Researcher: The target is the DUF3883 domain-containing protein from Proteus mirabilis.

Target sequence: MDTSSNSPYDLECHKNNTFRRVEVKGTTTEGDAVYVTRNEVLSAHSAECETDLYIVNNIDIFLQKDGNYYANGGLVNIIKNWKPEEKCLEATVYRYHLSKR

Starting minibinder: GEKEIFKRNGYTIYQRDDGKKVVRPTSPRAEREFIYSLRREALKEAREKGKSDEDAMKILIEQAKKNFGEEIIITKKQLIGALAYSKAEAALQ

The structures discussed here, and every verdict on which candidate binds better, are computed from predictions; none of it is measured.

Researcher: The first candidate is R29→Q/R32→Q/E54→V/I61→A, with two swaps in helix 1 of the binder and two in helix 2. What do the old residues do, and how does it fare?

Modeller: Binder R32 hydrogen-bonds to the backbone of target P8 and rests against P8 and Y9. E54 lies on target N72, I61 on target N68, and R29 only grazes S4 and S7. The candidate comes out far behind in the prediction, with a modelled pose too uncertain to yield new contacts. Losing two positive charges may contribute, but the four swaps can't be separated. The starting design stays the working design.

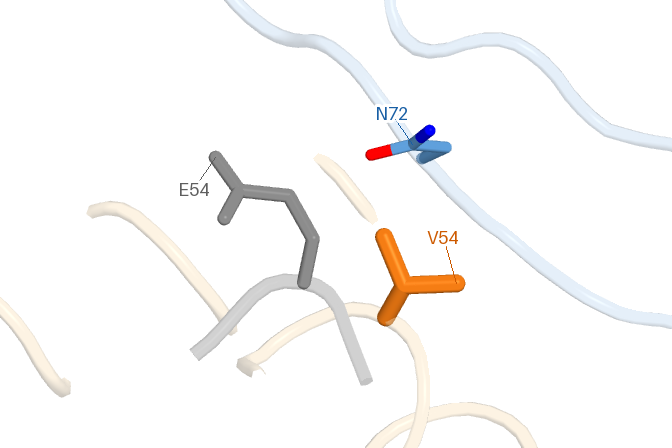
Binder E54→V beside target N72, with the old side chain gray, the new one orange and the target blue, the variant laid onto the earlier pose. Here and below, any dashes link polar atoms that lie close in one sampled model; a bond that most other predictions lack is treated as absent in the text.

Researcher: Next is A84→I/E89→A, both in helix 3. Binder A84 touches target V56, and E89 touches target L11. What happens?

Modeller: This pair is expected to reduce affinity by a wide margin, and neither new side chain can be placed with confidence. Isoleucine is bulkier than alanine, and the other swap removes a charge, but the contacts don't show which matters. Neither is kept.

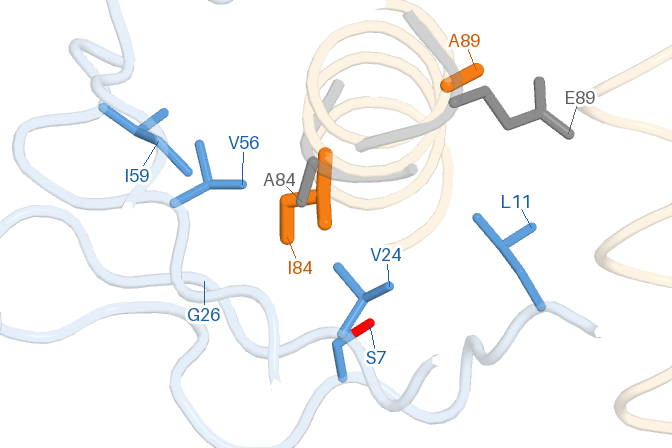
Binder A84→I and E89→A, with target residues including L11, V24 and V56.

Researcher: What about a single swap in helix 1, E31→Q? The old side chain makes only slight contact with target Y9.

Modeller: Far behind, according to the prediction, and again without a trustworthy pose. Glutamine is nearly the same size as glutamate, so the lost negative charge is the likeliest factor. Still, a contact this slight doesn't explain so large a drop. The working design is unchanged.

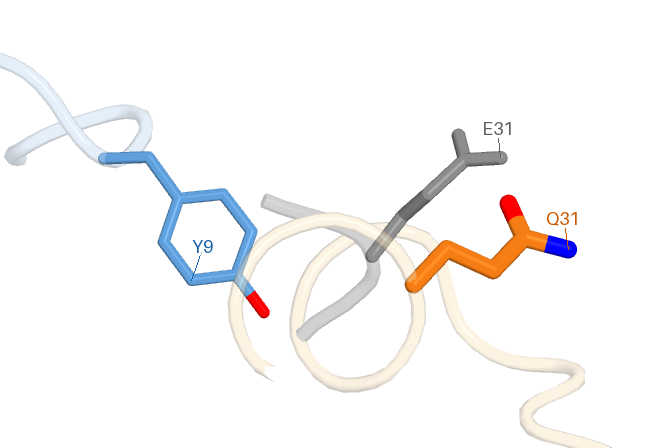
Binder E31→Q near target Y9, the variant laid onto the earlier pose.

Researcher: Now L79→M, in helix 3, where the leucine packs against target Y69 and Y70.

Modeller: This candidate comes out ahead in the prediction, so M79 joins the working design. The methionine keeps both tyrosines and adds target I61 and A71. Elsewhere, binder I61 now reaches target Y70, and binder I73 reaches N68. A longer, unbranched side chain probably spreads further over this mostly greasy patch.

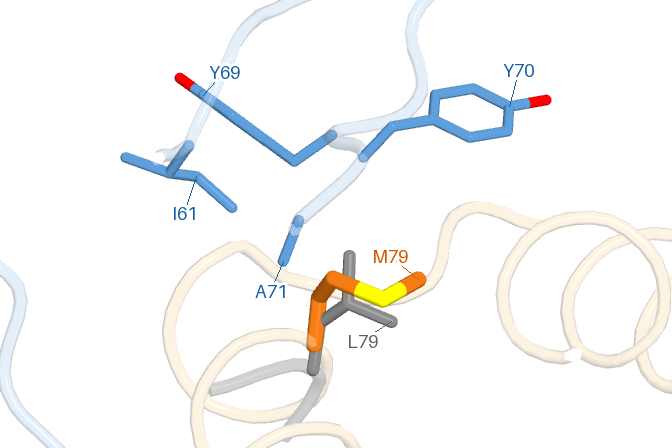
Binder L79→M with target I61, Y69, Y70 and A71.

Researcher: The next candidate is K65→L/I80→L/L83→Y/A88→E. What are those positions touching beforehand?

Modeller: K65, in helix 2, makes slight contact with target D66 and N68. The rest are in helix 3: I80 sits on target G26, T28 and I61, L83 on I59, A71 and N72, and A88 on V24 and Y54. Together the swaps are expected to reduce affinity sharply, and no new contacts can be read. Putting a charged glutamate against V24 and Y54 is one plausible cause among four changes. The working design stands.

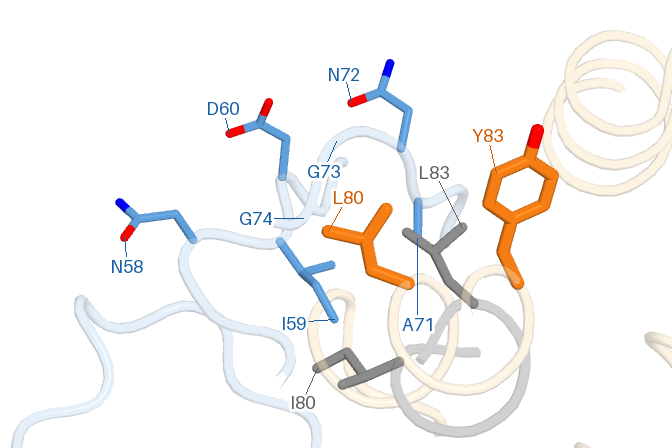
Binder I80→L and L83→Y near target I59, A71 and N72, the variant laid onto the earlier pose.

Researcher: K76→M/E89→G is also in helix 3. K76 packs on target I61 and Y69, while E89 touches target L11. Does the pair help?

Modeller: The prediction puts it far behind, with no reliable placement for either side chain. As in E89→A, the negative charge at 89 is gone, which may matter, but both times another swap came along. Neither change is carried forward.

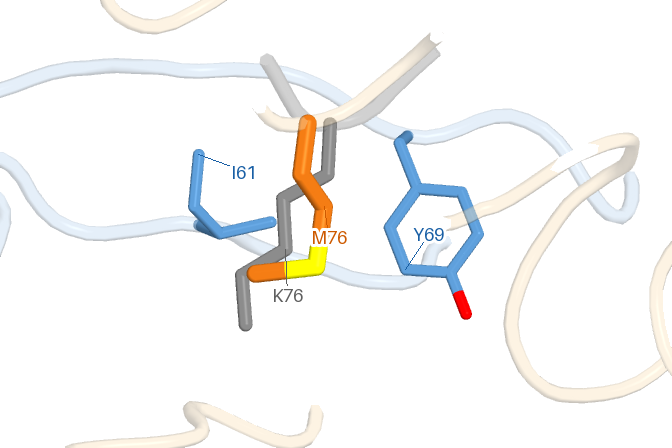
Binder K76→M beside target I61 and Y69.

Researcher: Then A84→M/Y85→F. Binder A84 still touches V56 on the target, and Y85 touches D10 and V24.

Modeller: The candidate comes out level with the working design. M84 now reaches target V24 and G26 as well as V56, and F85 adds L11 to D10 and V24. Meanwhile three binder contacts disappear: I73 with target N68, I80 with T28 and L92 with V22. Gains and losses may simply offset each other. The swaps are not kept.

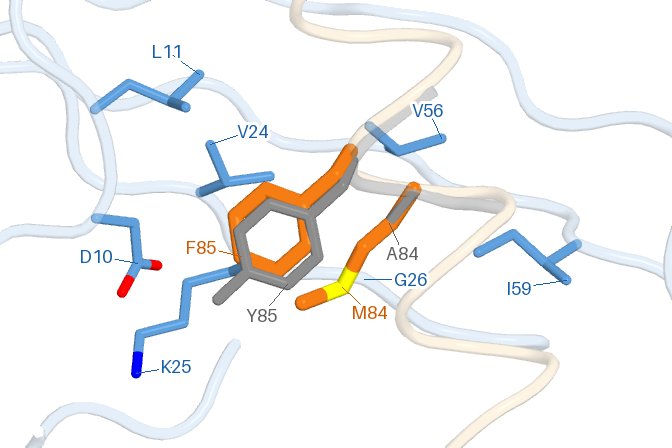
Binder A84→M and Y85→F, with target residues including D10, L11, V24 and V56.

Researcher: A88→P changes one residue in helix 3, the alanine resting on target V24 and Y54. What does it do?

Modeller: Affinity is expected to fall heavily, and the pose can't be trusted. Proline fits poorly within a helix, so it probably disturbs the very segment that carries much of this interface. The alanine stays.

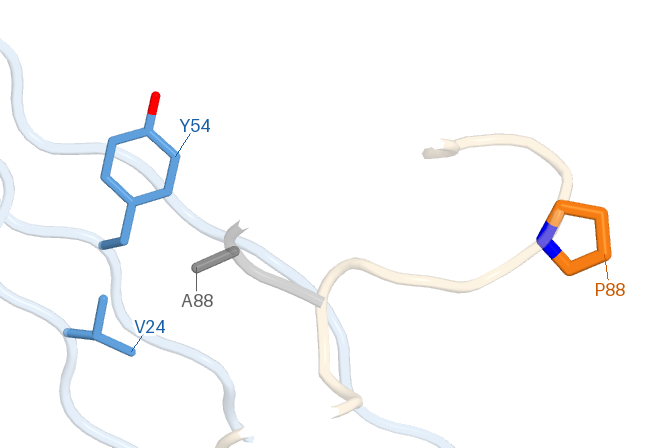
Binder A88→P near target V24 and Y54, the variant laid onto the earlier pose.

Researcher: Next, R32→K/L83→M. What are R32 and L83 doing in the current working design?

Modeller: Binder R32 now forms a salt bridge with target D10, and L83 packs on I59, A71 and N72. With both swaps the design comes out ahead in the prediction, and both are carried forward. K32 bridges to target E23 and E40 and lies against Y9. M83 keeps all three of its predecessor's contacts, and binder E33 picks up target P8. A positive charge among acidic residues is a likely benefit, although the pair doesn't show how much each swap adds.

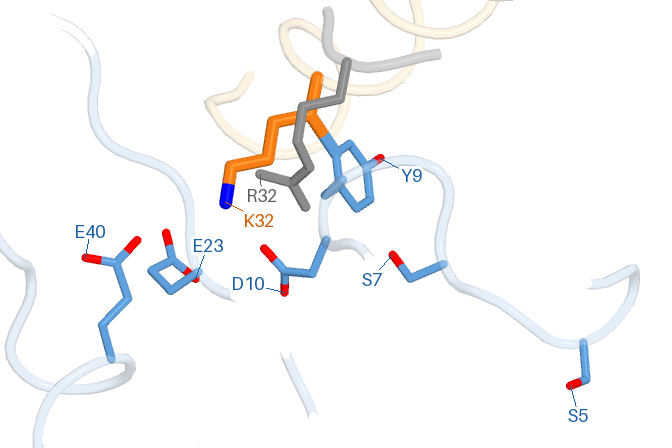
Binder R32→K with target Y9, D10, E23 and E40.

Researcher: The same two positions change again in K32→V/M83→I. So the salt bridges to target E23 and E40 are at stake, along with the packing on I59, A71 and N72?

Modeller: Yes, and this candidate comes out behind, though not drastically. V32 touches only target P8, while I83 holds the same three residues as M83. The lost charge at 32 is therefore the likelier cause, without being isolated. K32 and M83 remain.

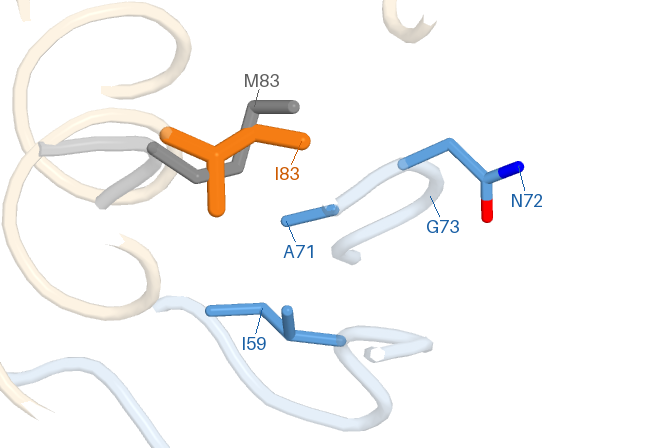
Binder M83→I with target I59, A71, N72 and G73.

Researcher: What of Q63→N in helix 2, where the old residue has no steady contact with the target?

Modeller: It makes no real difference in the prediction. N63 doesn't touch the target either. Binder K65 gains a salt bridge with target D66, and E33 loses P8. A small polar-for-polar swap away from the target would be expected to matter little. It isn't kept.

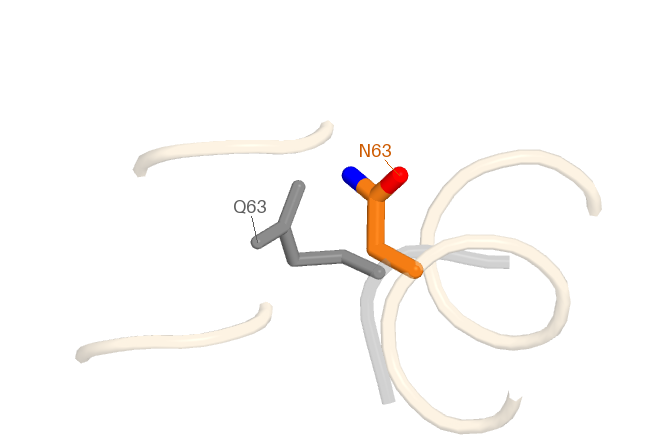
Binder Q63→N, with no target residue close enough to be drawn.

Researcher: And N9→P, in a loop that also lacks steady target contact?

Modeller: Predicted affinity is essentially unchanged, and P9 makes no steady contact either. Proline is probably easier to accept in a loop than in a helix. The working design keeps N9.

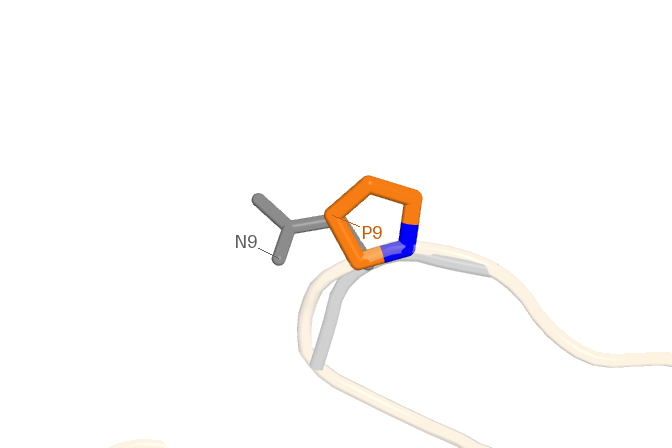
Binder N9→P, with no target residue close enough to be drawn.

Researcher: D55→E is in helix 2, again without steady contact. Does the longer side chain find anything?

Modeller: No: E55 has no steady contact, and the candidate ranks level. The negative charge is preserved, which fits so quiet a result. D55 stays.

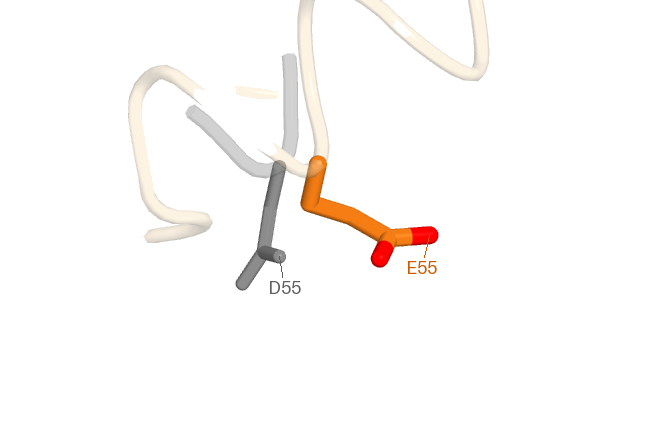
Binder D55→E, with no target residue close enough to be drawn.

Researcher: Now four swaps together, I5→V/E41→K/L43→A/A90→N, in strand 1, helix 1 (twice) and helix 3. Do any of the old residues touch the target?

Modeller: None does so steadily. The candidate nonetheless comes out ahead in the prediction, and all four swaps enter the working design. The new residues make no steady contact either. Binder K65 gains a salt bridge with target D66, but Q63→N gained the same bridge without moving ahead, so the contacts don't explain this result. No single swap can take the credit.

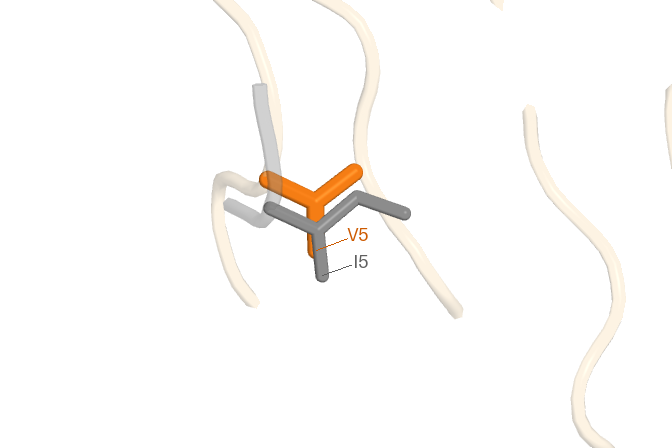
Binder I5→V, with no target residue close enough to be drawn.

Researcher: K76→Y/I80→L/A84→S/A88→S returns to helix 3. The old contacts there are target I61 and Y69 for K76, G26, T28 and I61 for I80, V56 for A84, and V24 and Y54 for A88.

Modeller: The set is expected to reduce affinity greatly, and its modelled pose is unreliable. Two serines put polar groups against largely greasy target residues, which may hurt, but four swaps blur the cause. None is kept.

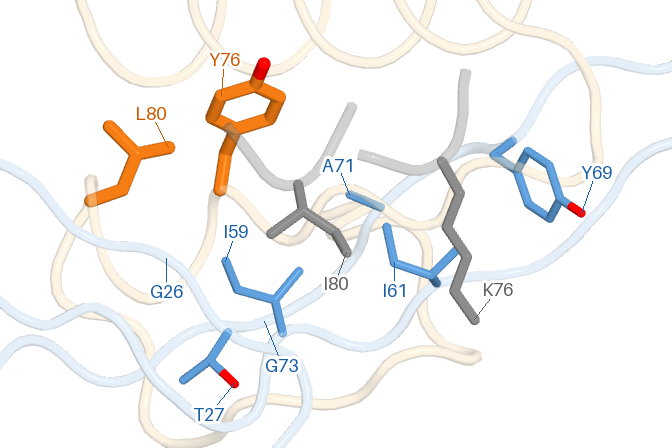
Binder K76→Y and I80→L, with target residues including G26, I61 and Y69, the variant laid onto the earlier pose.

Researcher: Does D55→E behave differently in the updated working design?

Modeller: It ranks level here too. Neither the aspartate nor the glutamate touches the target steadily, and the charge is the same. D55 remains.

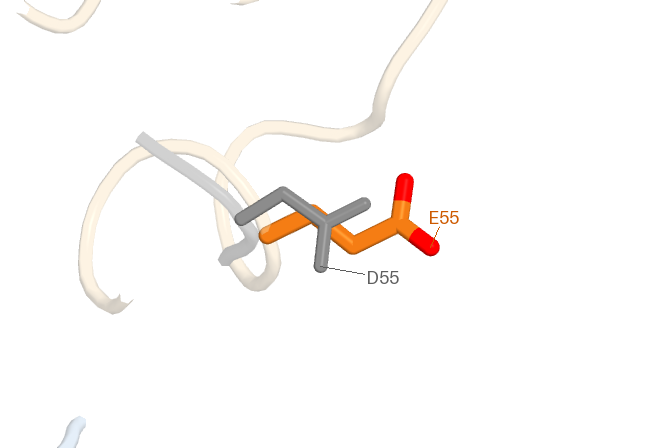
Binder D55→E in the updated design, with no target residue close enough to be drawn.

Researcher: Y36→K, in helix 1, replaces a tyrosine that packs on target L11. What follows?

Modeller: Little changes in predicted affinity, even though K36 finds no steady contact. Binder K32 also loses its salt bridge with target D10, and I73 loses G67. These contacts may be worth little on their own. The tyrosine is retained.

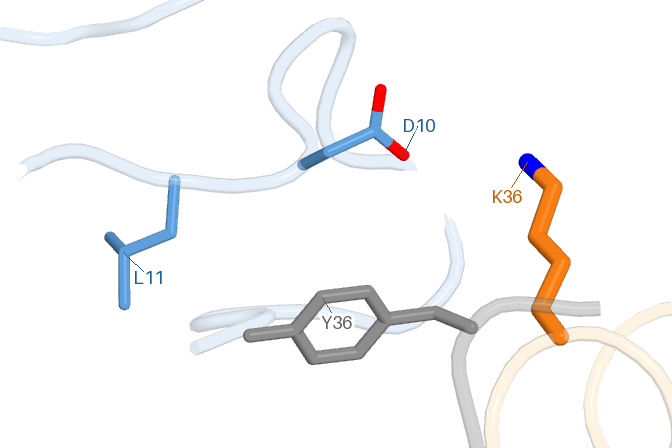
Binder Y36→K near target D10 and L11.

Researcher: Last, I61→L/M79→F/I80→R/A91→G. Where do the old side chains sit?

Modeller: Binder I61 lies on target N68 and Y70, M79 on I61, Y69, Y70 and A71, I80 on G26, T28 and I61, and A91 on V76. The candidate falls far behind in the prediction, with no dependable pose. Arginine brings a charge to where I80 meets target I61, a plausible problem, but the swaps aren't separated. The working design holds.

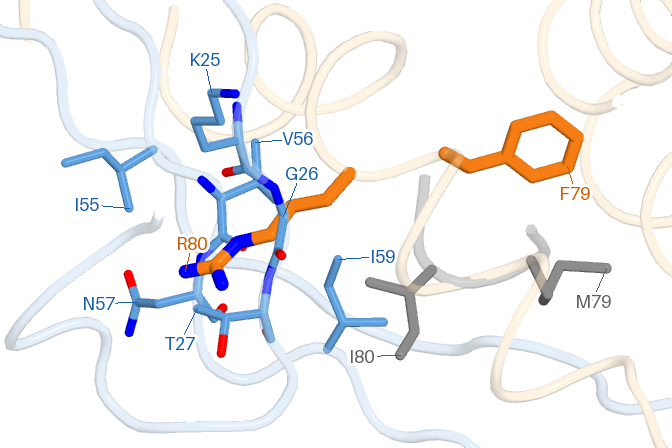
Binder M79→F and I80→R, with target residues including G26, T27 and I59, the variant laid onto the earlier pose.

Researcher: Which design is best overall, then?

Modeller: The one carrying L79→M, R32→K/L83→M and I5→V/E41→K/L43→A/A90→N. It comes out far ahead of the starting design in the prediction.

Final design: GEKEVFKRNGYTIYQRDDGKKVVRPTSPRAEKEFIYSLRRKAAKEAREKGKSDEDAMKILIEQAKKNFGEEIIITKKQMIGAMAYSKAENALQ

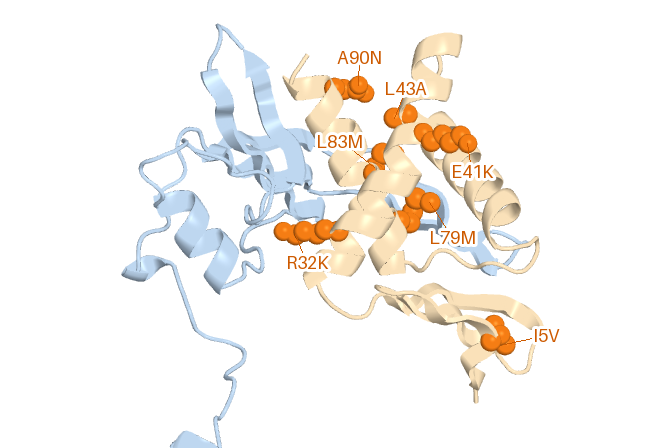
The whole final complex, with the target pale blue, the binder pale orange and the side chains that differ from the start as orange spheres.

Researcher: What does this target want from a binder?

Modeller: The predictions favor a helix 3 that lays mostly greasy side chains on the target. Position 79 has the clearest lesson: methionine beats leucine on its own, over target I61, Y69, Y70 and A71. Methionine at 83 also suits I59, A71 and N72, though it was only tried alongside changes at 32. I80 should probably stay, since leucine and arginine there both appeared in sets that fell far behind.

Position 88 calls for a small alanine against target V24 and Y54. Proline alone is heavily disfavored, and glutamate and serine fell in mixed sets. Position 84 is less clear: methionine held level beside Y85→F, while isoleucine and serine sat in losing sets.

At 32, a positive charge suits target D10, E23 and E40. Lysine is favored, and glutamine and valine did worse, always with other swaps present. Keep E31, whose lone change to glutamine costs a great deal for unclear reasons. Caution also favors keeping K76 and E89, though neither was tested alone.

Y36, N9, D55 and Q63 tolerate the single swaps tried. Residues away from the target can still matter, as the swaps at 5, 41, 43 and 90 suggest, but which of them helps remains open.